Scientist: The target is the bacterial phosphocarrier protein HPr: MISQQVKVQNKIGLHARPASMLVTAADKYQSQITIWNGDRSGNAKSMINLLALRVKMNDVITIQADGIDEKEAVAALTELVESKFGEE

The starting binder is a nanobody: EVQLVESGGGLVKPGGSLRLSCAASGFTIEDYSMFWFRQAPGKEREFVSAIDDVDDAYYADSVKGRFTISRDNAKNSLYLQMNSLRAEDTAVYYCVTFIYRGGKLVSYWGQGTLVTVSS

Where do they meet?

Colleague: Mostly on HPr's helices. The binder's Ser33, Phe35, Phe37, Tyr58, Phe98, Tyr100 and Leu105 cover a hydrophobic patch formed by target Met47, Ile48, Leu51 and Ala52. CDR2 also meets target His15, Ala16 and Arg17, and binder Asp53 forms a salt bridge with target Lys56. Numbering is sequential along each chain, with no antibody scheme. However plausible, these structures and binding effects are predictions, not measurements.

Scientist: I need a binder at least as good as the parent, meaning the best design so far. Does p.Leu105Tyr clear that bar?

Colleague: No, it is predicted to fall far short. Leu105 in CDR3 rests against target Ala52, and with tyrosine no reliable complex emerges. The larger ring probably lacks room.

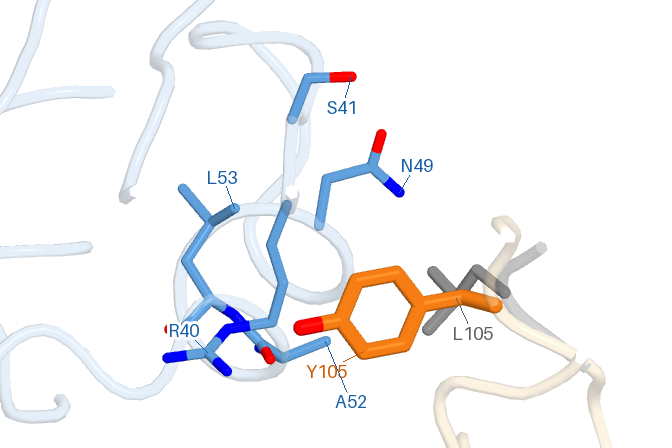
The p.Leu105Tyr variant laid onto the parent's pose, with the old side chain gray, the new one orange, and target Arg40, Ser41, Asn49, Ala52 and Leu53 blue. Throughout, dashed lines are the polar contacts of just the one model drawn; the discussion ignores those that don't recur across predictions.

Scientist: True or false: with p.Ala57Ile, the binder no longer binds as well as the parent.

Colleague: True, predicted binding is weaker. Ala57 in CDR2 only grazes target Ala16, and the variant's placement is uncertain. So faint a contact explains little, though extra bulk might disturb neighbouring binder residues.

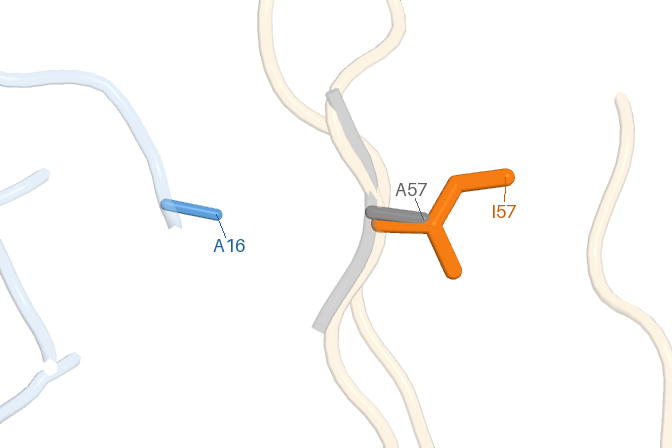
The p.Ala57Ile swap beside target Ala16.

Scientist: Suppose p.Asp31Trp goes in. What happens to binding?

Colleague: Predicted binding stays about level, so the parent stands. This CDR1 residue hydrogen-bonds to target Arg54 through its backbone, which tryptophan can do too. Binder Tyr100 gains contact with target Leu53, without evident benefit.

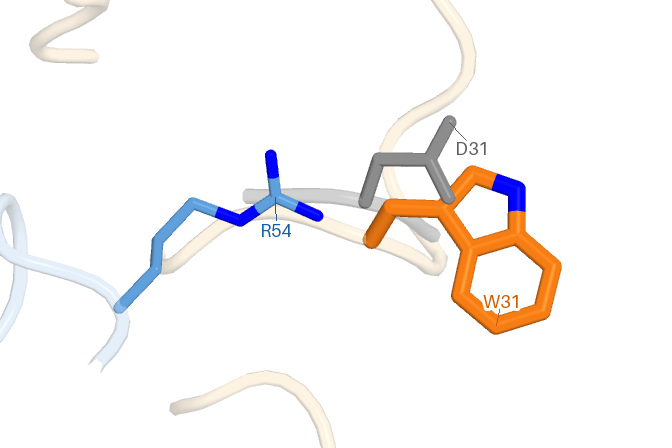
The p.Asp31Trp swap beside target Arg54.

Scientist: Does p.Asp52Gln improve or worsen binding?

Colleague: It worsens predicted binding greatly. Asp52 in CDR2 lies against target His15 and hydrogen-bonds to the backbone of Ala16, while the variant finds no convincing fit. A short, charged side chain may suit that backbone better than a longer, neutral one.

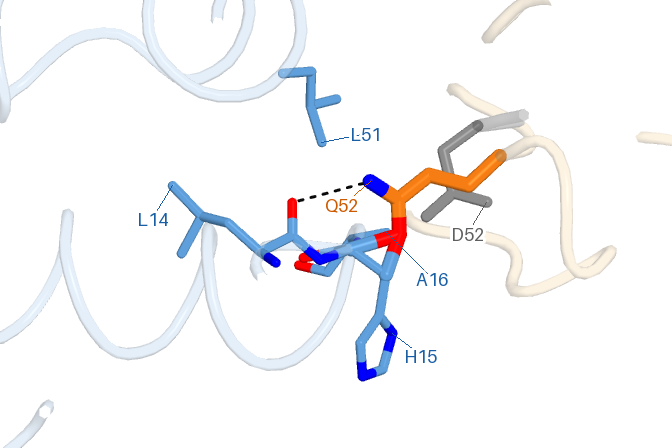
The p.Asp52Gln swap with target Leu14, His15, Ala16 and Leu51.

Scientist: Would you expect p.Ser33Thr to help the binder engage?

Colleague: No, I'd expect it to hinder engagement. Ser33 in CDR1 touches target Leu51, and with threonine the binder cannot be placed reliably. Threonine keeps the hydroxyl and adds a methyl, which suggests space is tight.

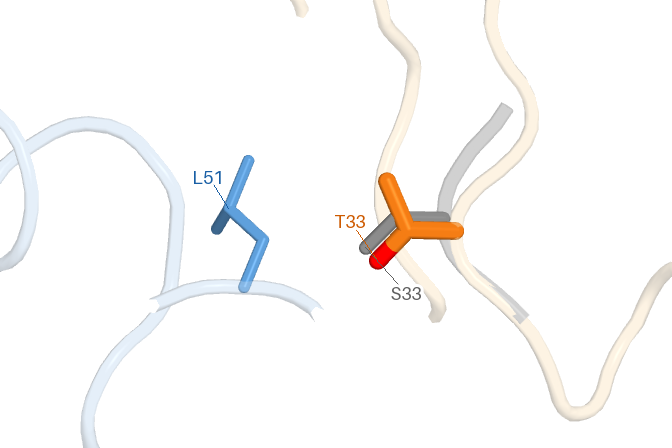
The p.Ser33Thr swap beside target Leu51.

Scientist: What is the net effect of p.Ser33Tyr?

Colleague: A large loss in predicted binding. Again, serine's fit against target Leu51 gives way to an uncertain complex. A ring costs more than a methyl, consistent with a size limit here.

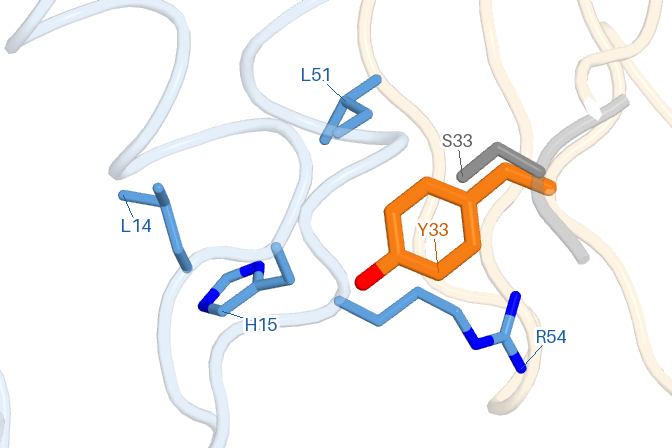
The p.Ser33Tyr swap with target Leu14, His15, Leu51 and Arg54.

Scientist: Is the p.Asp31Leu variant at least as good as the parent?

Colleague: Yes, it roughly matches it in the predictions, but isn't carried forward. As with tryptophan, the backbone bond to target Arg54 survives and binder Tyr100 reaches target Leu53. The side chain at 31 seems to matter little.

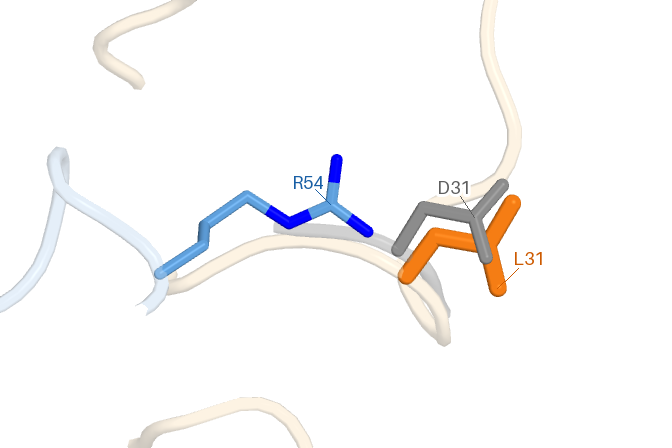
The p.Asp31Leu swap beside target Arg54.

Scientist: True or false: with p.Tyr58Phe, the binder no longer binds as well as the parent.

Colleague: False; it is predicted to bind better, and becomes the parent. Tyr58 in CDR2 touches target Ser20 and Met47, whereas phenylalanine sits against Ala16, Met47 and Leu51. Shedding the hydroxyl probably lets the ring settle into these more hydrophobic surroundings.

Elsewhere, binder Tyr32 gains contact with target Arg54, and binder Tyr100 with target Leu53. There are losses too: binder Phe35 leaves target Leu51, and binder Asp56 loses both its contact with target Ala16 and its hydrogen bond to the Arg17 backbone.

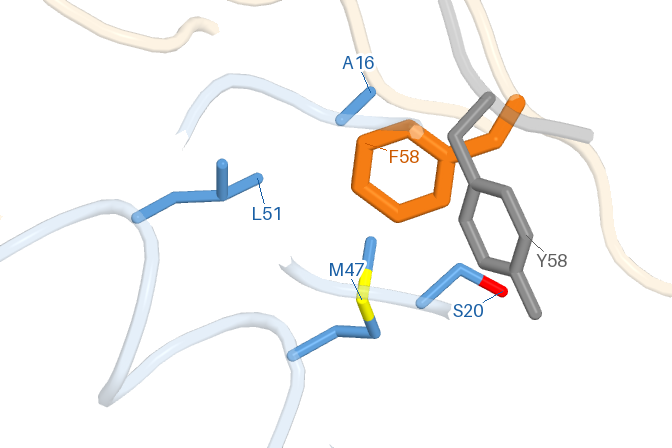
The p.Tyr58Phe swap with target Ala16, Ser20, Met47 and Leu51.

Scientist: Suppose p.Tyr100Asp goes into that parent. What happens?

Colleague: Predicted binding drops sharply. Tyr100 in CDR3 lies across target Arg40, Ala52 and Leu53 and hydrogen-bonds to the Ser41 backbone. Aspartate yields no dependable complex. Despite the nearby arginine, a small charged group seems a poor cover for this largely nonpolar surface.

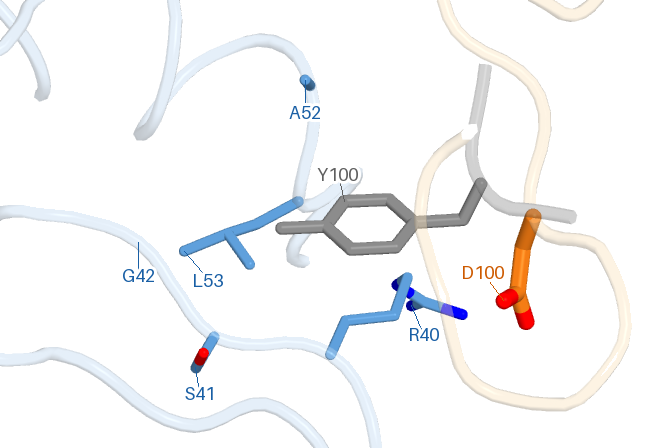
The p.Tyr100Asp swap with target Arg40, Ser41, Gly42, Ala52 and Leu53.

Scientist: Can you tell me whether p.Tyr32Lys improves or worsens binding?

Colleague: It is predicted to worsen it severely. Tyr32 in CDR1 leans on target Arg54, and with lysine the binding arrangement is unresolved. Losing the ring and bringing a positive charge near arginine could both contribute.

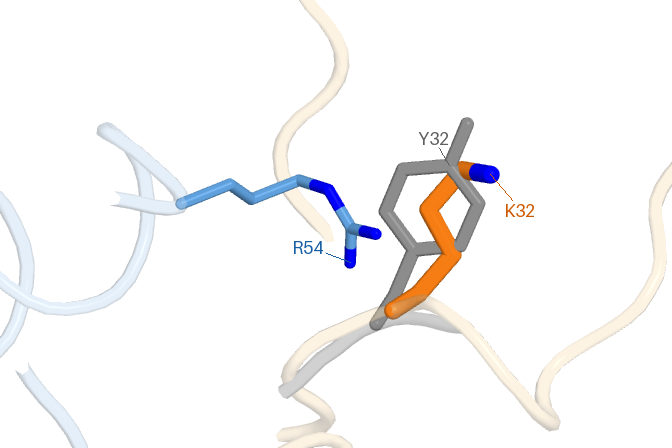
The p.Tyr32Lys swap beside target Arg54.

Scientist: Would you expect p.Asp52Gln to help now that the parent carries Phe58?

Colleague: No, it is again expected to hinder engagement badly. In this parent Asp52 still bonds to the backbone of target Ala16, and glutamine again leaves no credible fit. The preference for aspartate holds in both backgrounds.

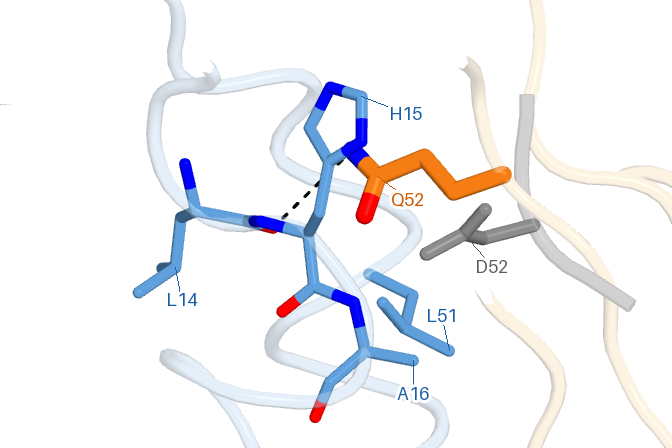
The p.Asp52Gln swap with target Leu14, His15, Ala16 and Leu51.

Scientist: What is the net effect when the parent takes p.Phe35Tyr?

Colleague: A gain in predicted binding, so this variant becomes the parent. Both rings at this CDR1 position rest on target Ile48. The added hydroxyl makes no identified new contact, so the contacts don't explain the gain.

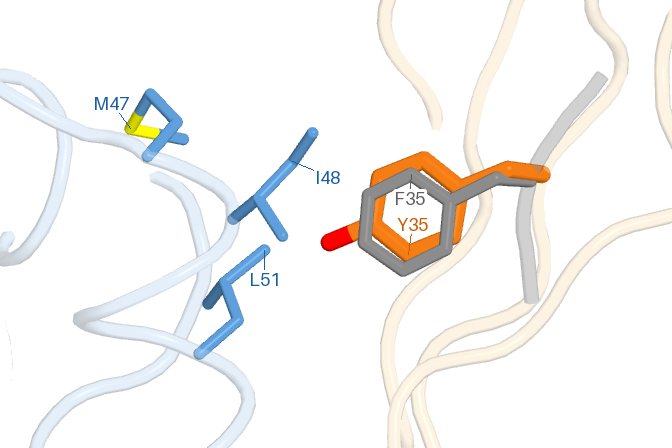
The p.Phe35Tyr swap with target Met47, Ile48 and Leu51.

Scientist: With that parent as the bar, does p.Tyr100Ala clear it?

Colleague: No, computed binding falls far short, with no trustworthy placement. Alanine is probably too small to replace tyrosine against target Arg40, Ala52 and Leu53, and its side chain cannot bond to Ser41. That suggests aspartate's trouble goes beyond charge.

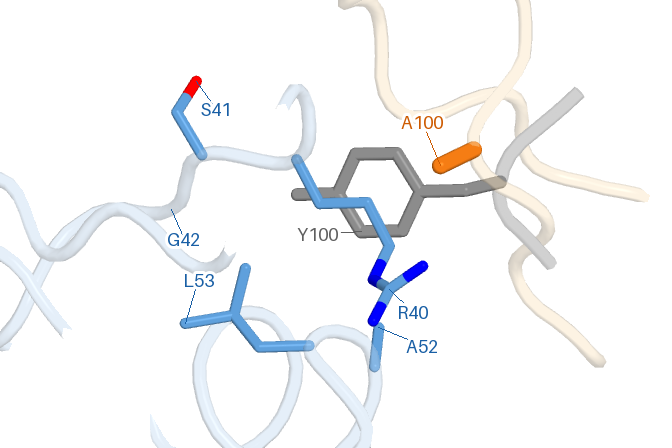
The p.Tyr100Ala swap with target Arg40, Ser41, Gly42, Ala52 and Leu53.

Scientist: True or false: with p.Tyr32Asp, the binder no longer binds as well as the parent.

Colleague: True, modelled binding is weaker. Tyrosine lies against target Arg54, but aspartate hardly reaches it. An opposite charge on so short a side chain apparently cannot replace the ring's broad surface.

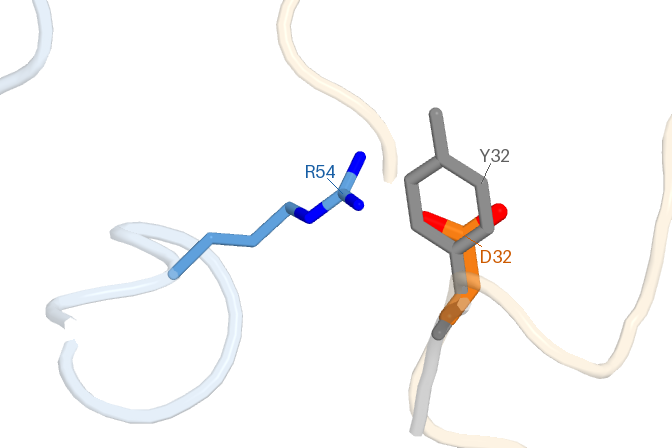
The p.Tyr32Asp swap beside target Arg54.

Scientist: If p.Val54Ile is introduced, what happens to binding?

Colleague: It is predicted to decrease. Either residue at this CDR2 position touches target Ile12 and His15, so the contacts offer no explanation. The extra carbon may simply fit less comfortably.

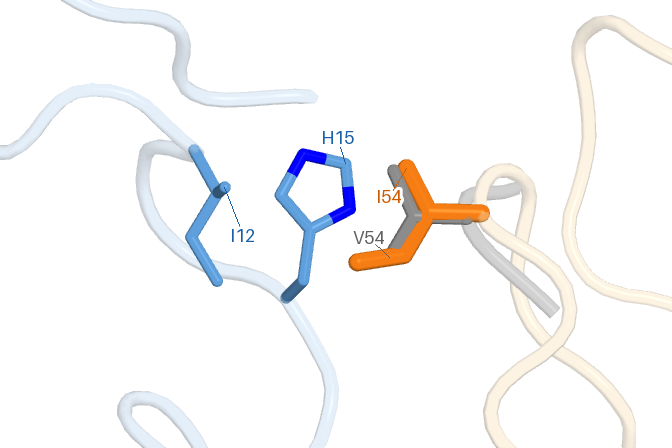
The p.Val54Ile swap with target Ile12 and His15.

Scientist: Does p.Tyr100Ile improve or worsen binding?

Colleague: Neither; the prediction looks about neutral, and the parent keeps tyrosine. Isoleucine still covers target Arg40, Ala52 and Leu53, though the bond to the Ser41 backbone goes and binder Leu105 loses touch with target Ala52. Set beside alanine and aspartate, this suggests hydrophobic bulk matters more here than the hydrogen bond.

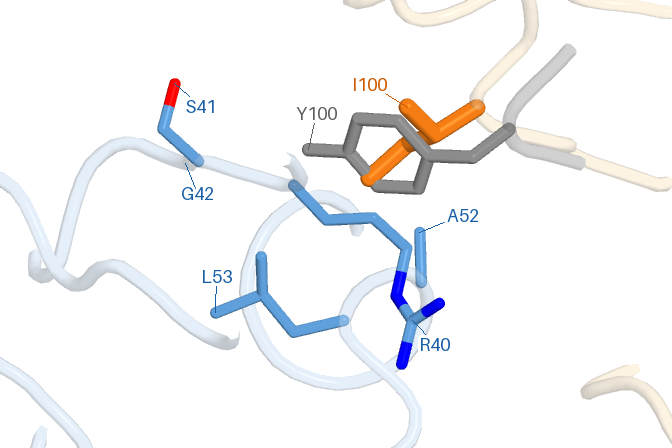
The p.Tyr100Ile swap with target Arg40, Ser41, Gly42, Ala52 and Leu53.

Scientist: Would you expect p.Tyr32Arg to help engagement?

Colleague: No, I'd expect it to hinder. The ring's contact with target Arg54 is replaced by a like charge close by, which probably repels it. Since lysine, aspartate and arginine all do worse, losing the ring is the likely shared cost.

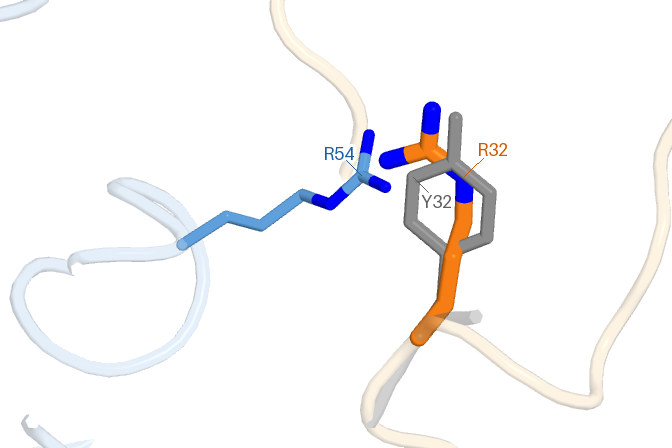
The p.Tyr32Arg swap beside target Arg54.

Scientist: What is the net effect of p.Asp56Glu?

Colleague: A gain in predicted binding, and the swap is kept. Asp56 in CDR2 hydrogen-bonds to target His15. Glutamate retains that bond, lies against target Ala16 and Arg17, and bonds to the Arg17 backbone. Its extra methylene seems to supply the reach to recover contacts lost with p.Tyr58Phe, without changing the charge.

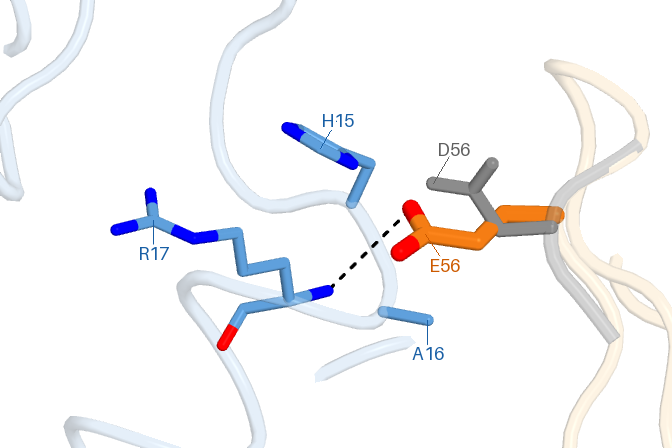
The p.Asp56Glu swap with target His15, Ala16 and Arg17.

Scientist: Which design comes out best overall?

Colleague: The one carrying p.Tyr58Phe, p.Phe35Tyr and p.Asp56Glu. It has a confidently modelled interface and is predicted to bind far better than the starting design. Its sequence is: EVQLVESGGGLVKPGGSLRLSCAASGFTIEDYSMYWFRQAPGKEREFVSAIDDVDEAFYADSVKGRFTISRDNAKNSLYLQMNSLRAEDTAVYYCVTFIYRGGKLVSYWGQGTLVTVSS

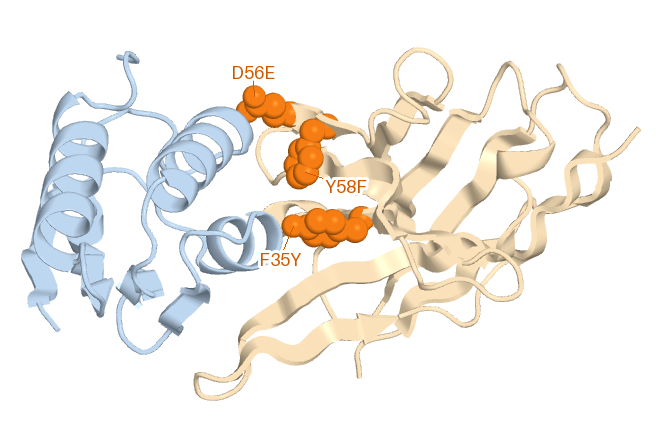
The whole final complex, with the target pale blue, the binder pale orange and the side chains that differ from the start as orange spheres.

Scientist: So what does this target want from a binder?

Colleague: The predictions favor hydrophobic cover for its helical patch: binder Phe58 against target Ala16, Met47 and Leu51, binder Tyr35 on target Ile48, and a bulky residue at 100, tyrosine or isoleucine, over target Arg40, Ala52 and Leu53. Around target His15 and the backbone of Ala16 and Arg17, they favor acids of suitable length, aspartate at 52 and glutamate at 56. Target Arg54 is best met by the ring of binder Tyr32 and the backbone of position 31, whose side chain can vary. Binder Phe98 on target Ile48 and the salt bridge from binder Asp53 to target Lys56 persist, though no variant tests them.

On the binder, the predictions argue against extra bulk at Ser33, Val54, Ala57 and Leu105, a charged residue at 32, glutamine at 52, and alanine or aspartate at 100. The swaps they reward are small ones that keep a ring a ring and an acid an acid.